Fitting a nanobody to a FAS1 domain

A surface made largely of small side chains and exposed backbone gives a binder little to grip, and the charged groups scattered across it are costly to bury without a partner. That was the problem posed by this site on a FAS1 domain-containing protein. Every structure and binding change described here was computed by a model judging predicted interfaces, and none was measured.

Target sequence: MDIVDTAVSAGNFTTLVAAVKAADLVETLKGAGPFTVFAPTDAAFEALPAGTIDDLLKPENKAKLASILTYHVVAGKVMSTDLSDGMTPDTVNGETITIKTEGGVTINGTTVSTADIEADNGVIHVVDAVLMPKG

Starting nanobody: DVQLQESGGGSVQAGGSLTLSCTASGLVSGILAMGWYRQAPGKERELIATILDNGREIYKDSVQGRFIITRDNTGDNTKSTVTLQMNRLKPEDTAVYYCNTLDARRGVRTWGQGTRVTVSS

Here is the predicted structure of the unmutated complex.
């Protein structure tokens, strides 16, 4: 299963999958990759201020939605064992994320709750909050 | 593997417009994204605009609505050209603008030589 099908199959990424569809990124993430995806759970999306995801799903916000979603994607297969404390990899969005590995793995201070979910075209790391680019 | 040729740039008064162009040649079939970063003196390189292989555009918030990135594939199959139309330019847009490509398979970016843009008040 690719990354998209893996997220669908897991059942707790329904908002992420809907957002990926709305931003026209399904075919991109089904590509050859490899990709590393930091996947927020449905609970992570629920922690956003009320109405945030509904607003982003409006047609006029597709570019902003794509910017946020591609901030969750790194080109290449990055397993948790490949991470170094303090590294700042680029995302597909082009802004960097900051990784800390002391006492567990965080991305911009957001906890990775489950790492190294392998898919045919990459790897998924589950995060407990939505990663927000600075814009 | 991939070679970038940039063009455009120059000096313009505030409120003016410039168009940047970037052509990638060589092994272009694996390009996931093309776009521009810019670097002002003493600052880090920052993303300005990117277009994905499916045509999805991504912009830095401060240029949203002023800059338009487009991809032109109407020529040679061995080349990929993107264009950045920069409208309503402000002095804070003054920087060296670097075209870049992101290779999906390797996860590496290729950088152009840089194009200077100067916006005078």
């Amino acid at each position: 299963m690719d990354i998209v099908d893996t997220a669908v199959s897991a059942g707790n990424f329904t908002t992420l999958v809907a957002a990926v569809k709305a931003a026209d990124l399904v075919e991109t993430l089904k590509g050859a990759g490899p990709f590393t995806v930091f996947a927020p759970t449905d609970a992570a999306f629920e922690a956003l201020p009320a109405g945030t995801i509904d607003d982003l799903l409006k047609p006029e916000n597709k570019a902003k939605l794509a910017s946020i979603l591609t901030y969750h994607v790194v080109a290449g297969k990055v397993m948790s064992t490949d991470l170094s404390d303090g590294m700042t990899p680029d995302t597909v969005n082009g802004e960097t994320i900051t990784i800390k590995t002391e006492g567990g793995v965080t991305i911009n201070g957001t906890t990775v709750s489950t790492a190294d979910i392998e898919a045919d075209n990459g790897v998924i790391h589950v995060v407990d909050a939505v990663l927000m680019p600075k814009g | 593997d991939v070679q970038l040729q940039e063009s455009g740039g120059g000096s313009v008064q505030a409120g003016g417009s410039l168009t940047l162009s970037c052509t990638a040649s060589g092994l272009v079939s694996g390009i996931l994204a093309m776009g521009w970063y810019r670097q002002a003196p003493g600052k880090e390189r920052e993303l300005i605009a990117t277009i994905l292989d499916n045509g999805r555009e991504i912009y830095k918030d401060s240029v949203q609505g002023r800059f338009i990135i487009t991809r032109d594939n109407t020529g040679d199959n061995t080349k990929s050209t993107v264009t950045l139309q920069m409208n309503r330019l402000k002095p804070e847009d003054t920087a060296v603008y670097y075209c870049n490509t992101l290779d999906a398979r390797r996860g590496v970016r290729t950088w152009g030589q840089g194009t200077r843009v100067t916006v005078s008040s």

Numbering is sequential along each chain, not by antibody convention. At the start, binder Leu32 in CDR1 lay against target Phe35 and Val92, and Leu102 in CDR3 against target Ala75 and Val92. Binder Arg109 formed a salt bridge with target Asp90. CDR2 reached the target's helices through Asn54, Arg56 and Ile58, while framework Tyr37 hydrogen-bonded to the backbone of target Gly94.

The first step, Leu52→Pro with Asn54→Asp, was predicted to weaken binding greatly. Leu52 had only grazed target Leu25, Thr70 and Val92, but Asn54 had hydrogen-bonded to target Thr28 and the backbone of Asp24. The variant could not be placed reliably. Proline may have distorted CDR2, or aspartate, lacking asparagine's donor group, may have sat badly beside Asp24.

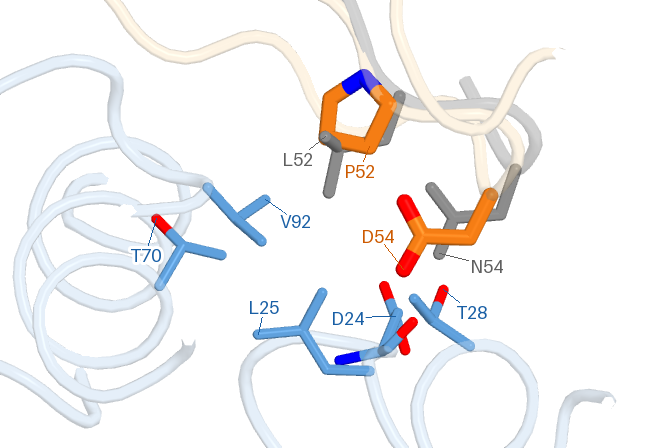
Leu52→Pro and Asn54→Asp overlaid on the earlier pose near target Asp24, Thr28 and Val92, with old side chains gray, new ones orange and target residues blue. Here and below, any dashes link polar atoms that lie close in one sampled model; the text follows the consensus of the predictions, so the two can differ.

Asn54→Ser with Leu102→Ile ranked far below the starting design and gave no dependable complex. Serine may have been too short for asparagine's hydrogen bonds, and isoleucine, which branches nearer the backbone, may have fitted poorly against target Ala75 and Val92.

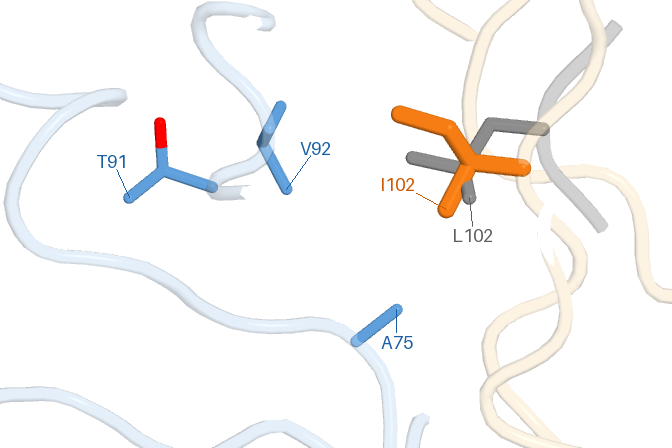
Leu102→Ile beside target Ala75, Thr91 and Val92.

Next came Glu57→Leu and Asp103→Ser, which were expected to hurt. The original residues had merely brushed target Ala63 and Ala75, respectively, and the variant's placement was uncertain, so the contacts did not explain the loss.

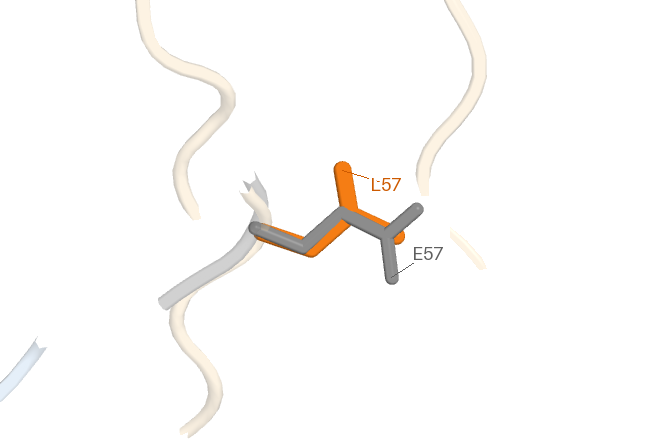
Glu57→Leu, with no target residue near enough to draw.

With Leu32→Phe and Asn54→Gly, predicted binding was essentially unchanged. The ring kept target Phe35 and Val92 and reached Thr28, whereas glycine gave up asparagine's hydrogen bonds. Binder Leu52 and Arg105 gained packing on target Val92 and Pro34, respectively, and binder Tyr37 lost its packing on Gly94. Gains may have offset losses, and the starting design remained the running best.

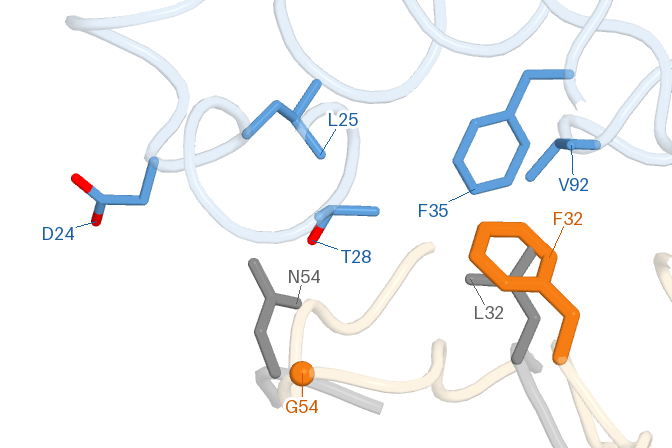
Leu32→Phe and Asn54→Gly among target Asp24, Thr28, Phe35 and Val92.

Leu32→Arg with Leu102→Thr sharply reduced predicted binding, and no convincing arrangement emerged. Both leucines had rested on target Val92. A charge at one position and a shorter, polar side chain at the other probably made a poor cover for this hydrophobic patch.

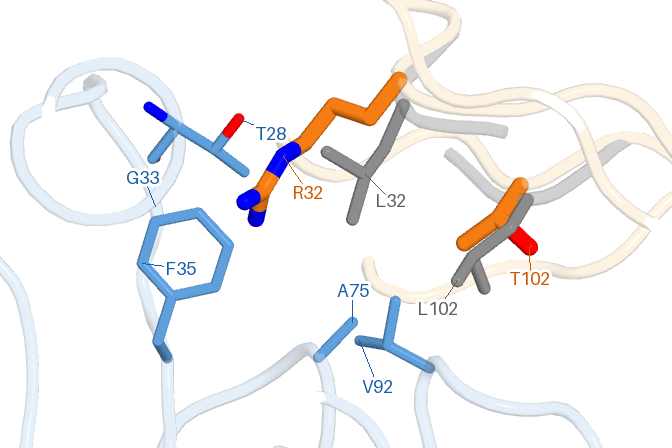
Leu32→Arg and Leu102→Thr overlaid on the earlier pose near target Phe35, Ala75 and Val92.

The pairing of Ile31→Leu and Ala104→Val was predicted to be harmless. Position 31 made no lasting contact either way. Valine turned alanine's glancing approach into packing on target Gly33 and Phe35, but without a clear benefit, and neither substitution was kept.

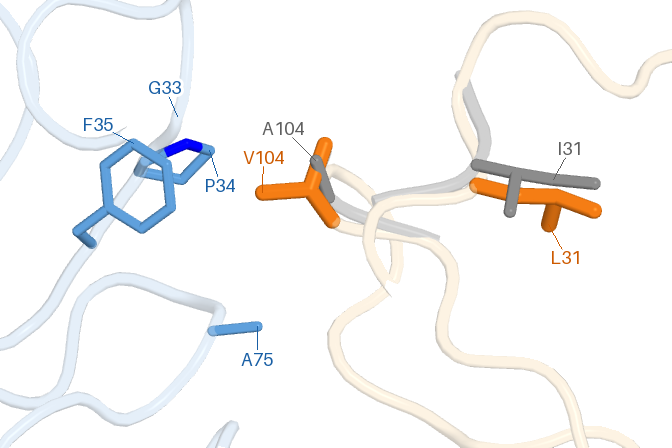
Ile31→Leu and Ala104→Val with target Gly33, Pro34, Phe35 and Ala75.

Arg56→Lys together with Leu102→Met ranked much lower. Arg56 had made a salt bridge to target Asp24, hydrogen-bonded to the Ala23 backbone and leaned on Lys62 and Ala66. No trustworthy complex showed what replaced these. Lysine preserved the charge but not the hydrogen-bonding geometry, and flexible methionine may have lacked leucine's fit on target Ala75 and Val92.

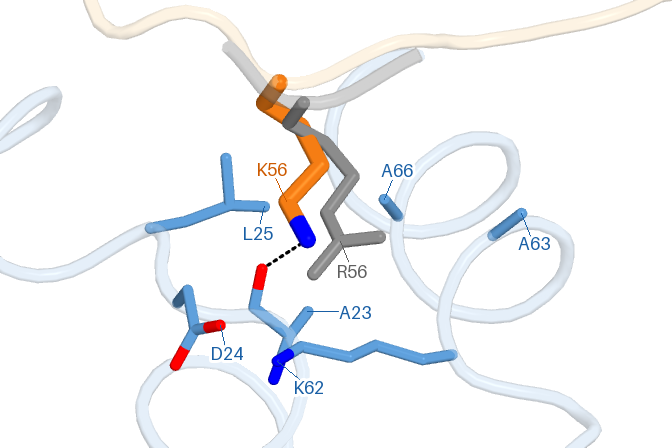
Arg56→Lys near target Ala23, Asp24, Lys62 and Ala66.

Leu52→Asp and Leu102→Trp were predicted to be very harmful, leaving the binding mode unresolved. Aspartate would have brought a charge close to target Leu25 and Val92, while tryptophan may have been too bulky for the space beside Ala75.

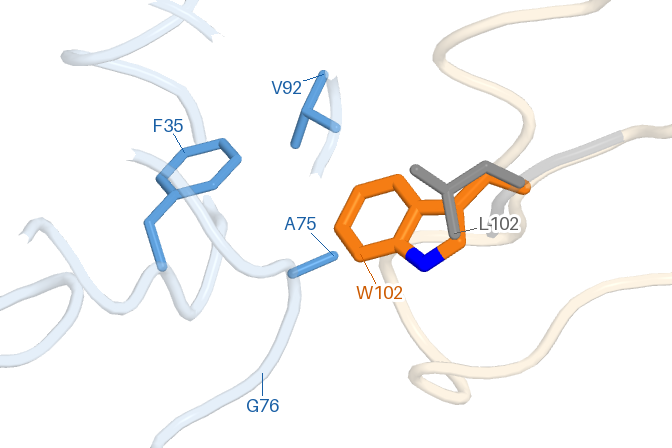
Leu102→Trp overlaid on the earlier pose near target Phe35, Ala75, Gly76 and Val92.

Ile58→Thr with Gly107→Ala was predicted to strengthen binding greatly. Isoleucine had touched target Ser67 and Thr70; the smaller, more polar threonine sat against Ala66 and Ser67. Alanine's methyl group rested on target Ala75, which glycine had hardly reached, and it may also have stiffened CDR3. Framework Leu47 gained contact with target Asn93 and Glu95. The credit could not be divided, and both substitutions entered the running best.

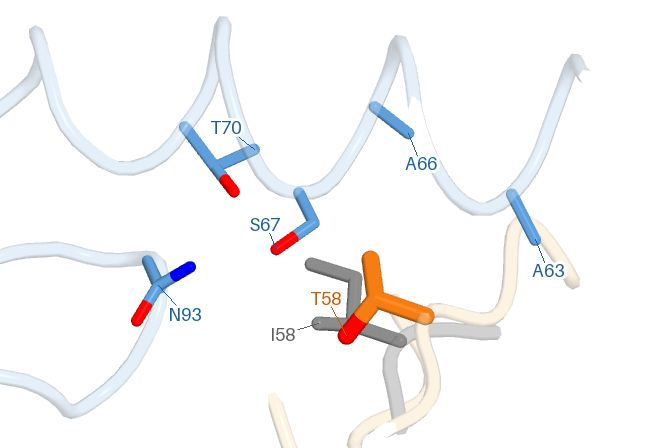
Ile58→Thr beside target Ala66, Ser67, Thr70 and Asn93.

On that background, Val28→Ile and Ala104→Ile were expected to hurt badly. Val28 had no persistent contact, and Ala104 only skimmed target Pro34, Phe35, Ala75 and Gly76. With no reliable structure for the variant, the cause was unclear.

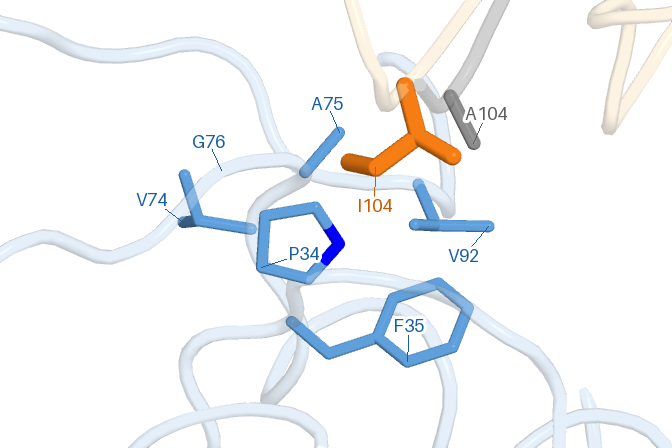
Ala104→Ile overlaid on the earlier pose near target Pro34, Phe35, Ala75 and Gly76.

Combining Val28→Ile with Arg56→Gln reduced predicted binding. Binder position 28 still made no steady contact. Glutamine kept arginine's packing on target Lys62 and Ala66 but lost the salt bridge to Asp24. Leaving Asp24 without a contact from this position may have been the cost, although an indirect effect of Ile28 could not be excluded.

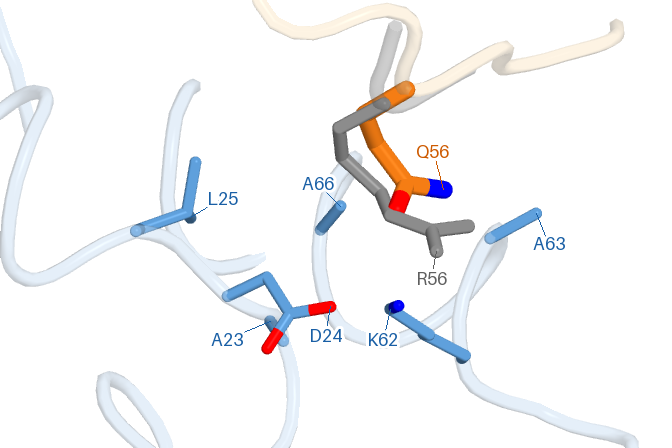
Arg56→Gln near target Asp24, Lys62 and Ala66.

Arg56→Val with Glu57→Thr ranked higher, and both were carried forward. Valine exchanged the salt bridge for packing against target Asp24 and removed a positive charge from beside Lys62. Glutamine had removed that charge too, so relief of repulsion alone seemed insufficient; staying in touch with Asp24 may have mattered. Thr57, like the glutamate, only brushed target Ala63 and Ala66, but could have contributed through CDR2's shape or charge.

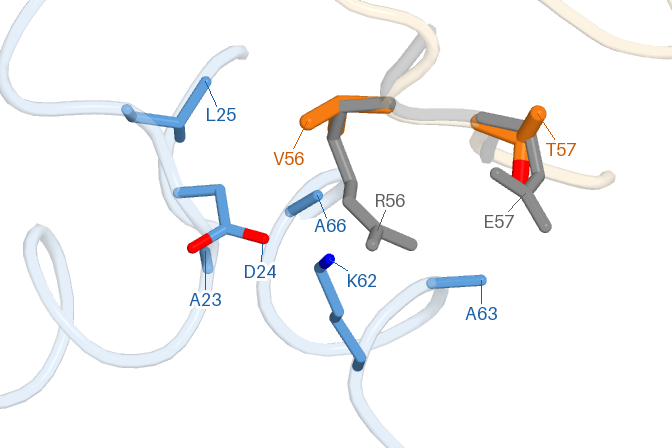
Arg56→Val and Glu57→Thr near target Asp24, Lys62, Ala63 and Ala66.

With Leu32→Ser and Leu102→Asp, predicted binding fell steeply, and the complex could not be modelled with confidence. The likely reason was that a small hydroxyl-bearing side chain and a carboxylate offered no replacement for the leucines' hydrophobic contact with target Val92 and Ala75.

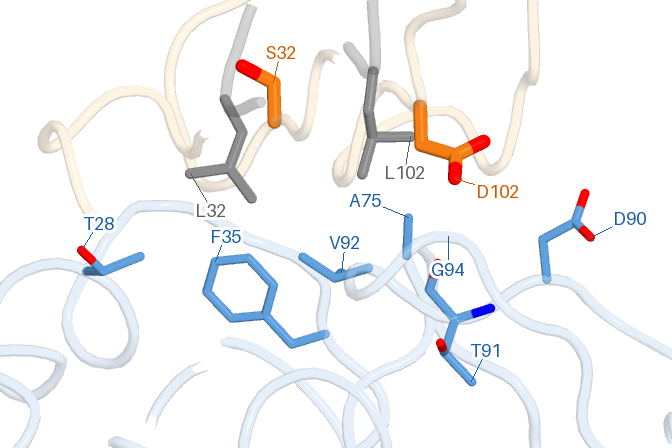
Leu32→Ser and Leu102→Asp with target Phe35, Ala75, Asp90 and Val92.

Thr58→Ile with Ala104→Ile left predicted binding about the same and was not adopted. Ile58 added target Thr70 to its contacts with Ala66 and Ser67, and Ile104 pressed on target Gly33, Phe35 and Ala75, which alanine had only skimmed. Binder Leu32 gained target Thr28, while Leu47 lost Gly94. Isoleucine could evidently be accommodated at 104, so bulk alone did not explain its earlier result alongside Val28→Ile.

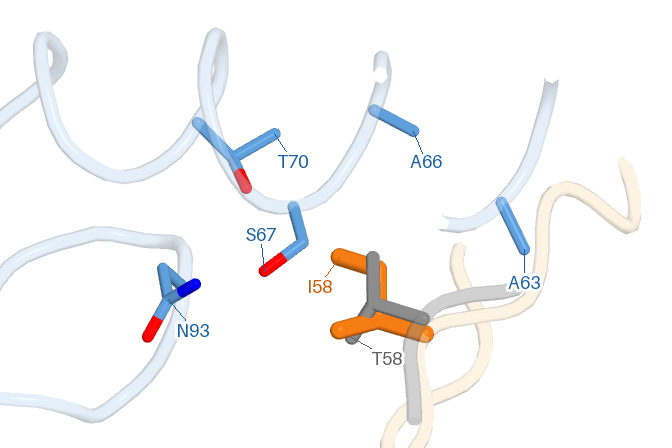
Thr58→Ile beside target Ala66, Ser67 and Thr70.

Leu32→Ile with Arg109→Lys was predicted to weaken binding severely. Leu32 had rested on target Val92, and Arg109 had both paired with target Asp90 and hydrogen-bonded to the Thr91 backbone. No reliable complex emerged. Lysine may have been unable to make both interactions, or isoleucine's branching may have spoiled the fit on Val92.

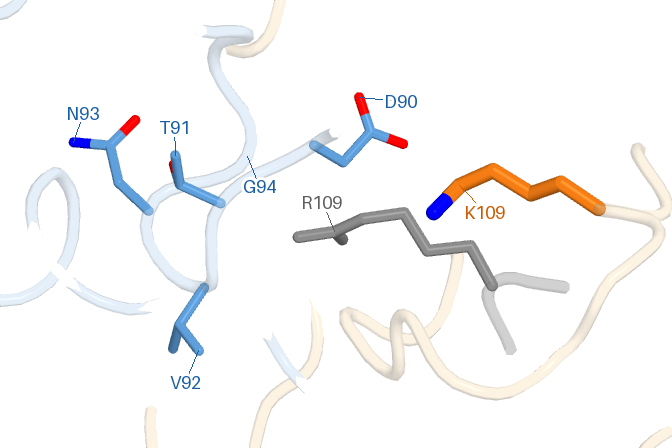
Arg109→Lys overlaid on the earlier pose near target Asp90, Thr91 and Val92.

Val56→Gln with Thr58→Ile ranked far below the running best. Glutamine again lay on target Lys62 and Ala66, giving up valine's contact with Asp24, and Ile58 again reached target Thr70. Binder Asn54 regained a hydrogen bond to target Thr28, and Leu47 lost Gly94. Because Ile58 had been tolerated alongside Ala104→Ile, glutamine was the likelier cause, though Ile104 could have masked a cost there.

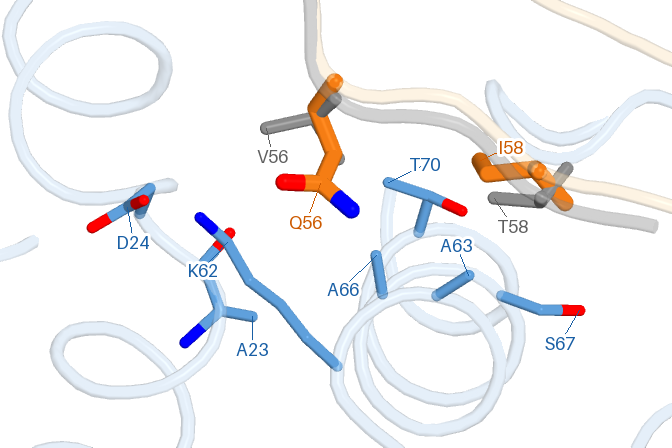
Val56→Gln and Thr58→Ile near target Asp24, Lys62, Ala66, Ser67 and Thr70.

The best design overall carried Arg56→Val, Glu57→Thr, Ile58→Thr and Gly107→Ala. It ranked far above the start and had a confidently predicted interface.

Final nanobody: DVQLQESGGGSVQAGGSLTLSCTASGLVSGILAMGWYRQAPGKERELIATILDNGVTTYKDSVQGRFIITRDNTGDNTKSTVTLQMNRLKPEDTAVYYCNTLDARRAVRTWGQGTRVTVSS

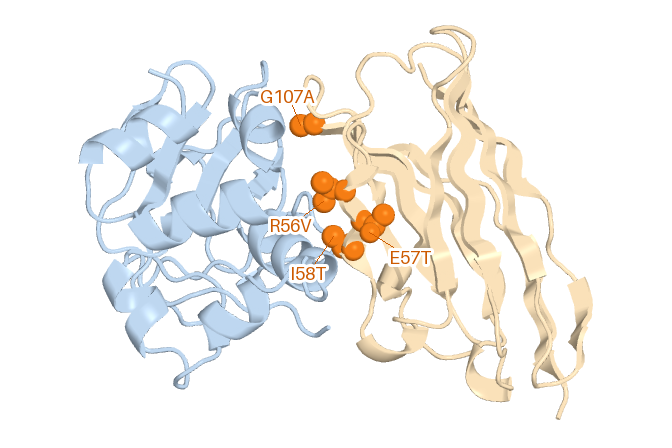
The final complex, with the target pale blue, the binder pale orange and the changed side chains as orange spheres.

The predictions favored hydrophobic cover for target Val92 and Ala75, supplied by binder Leu32 and Leu102. Phenylalanine was tolerated at 32, but every pair that replaced Leu102 ranked far lower. Around this core, the favored design kept Arg109 on target Asp90, hydrogen bonds from Tyr37 and Asn54 to the target's backbone, and Leu47 against the target's Asn93 to Glu95 loop. Predicted gains came in pairs of compact residues: Val56 on target Asp24 with Thr57, and Thr58 on the helix with Ala107 on target Ala75. The predictions argued against polar or charged residues in the core and glutamine at 56, and gave no clear reward for extra bulk at 104.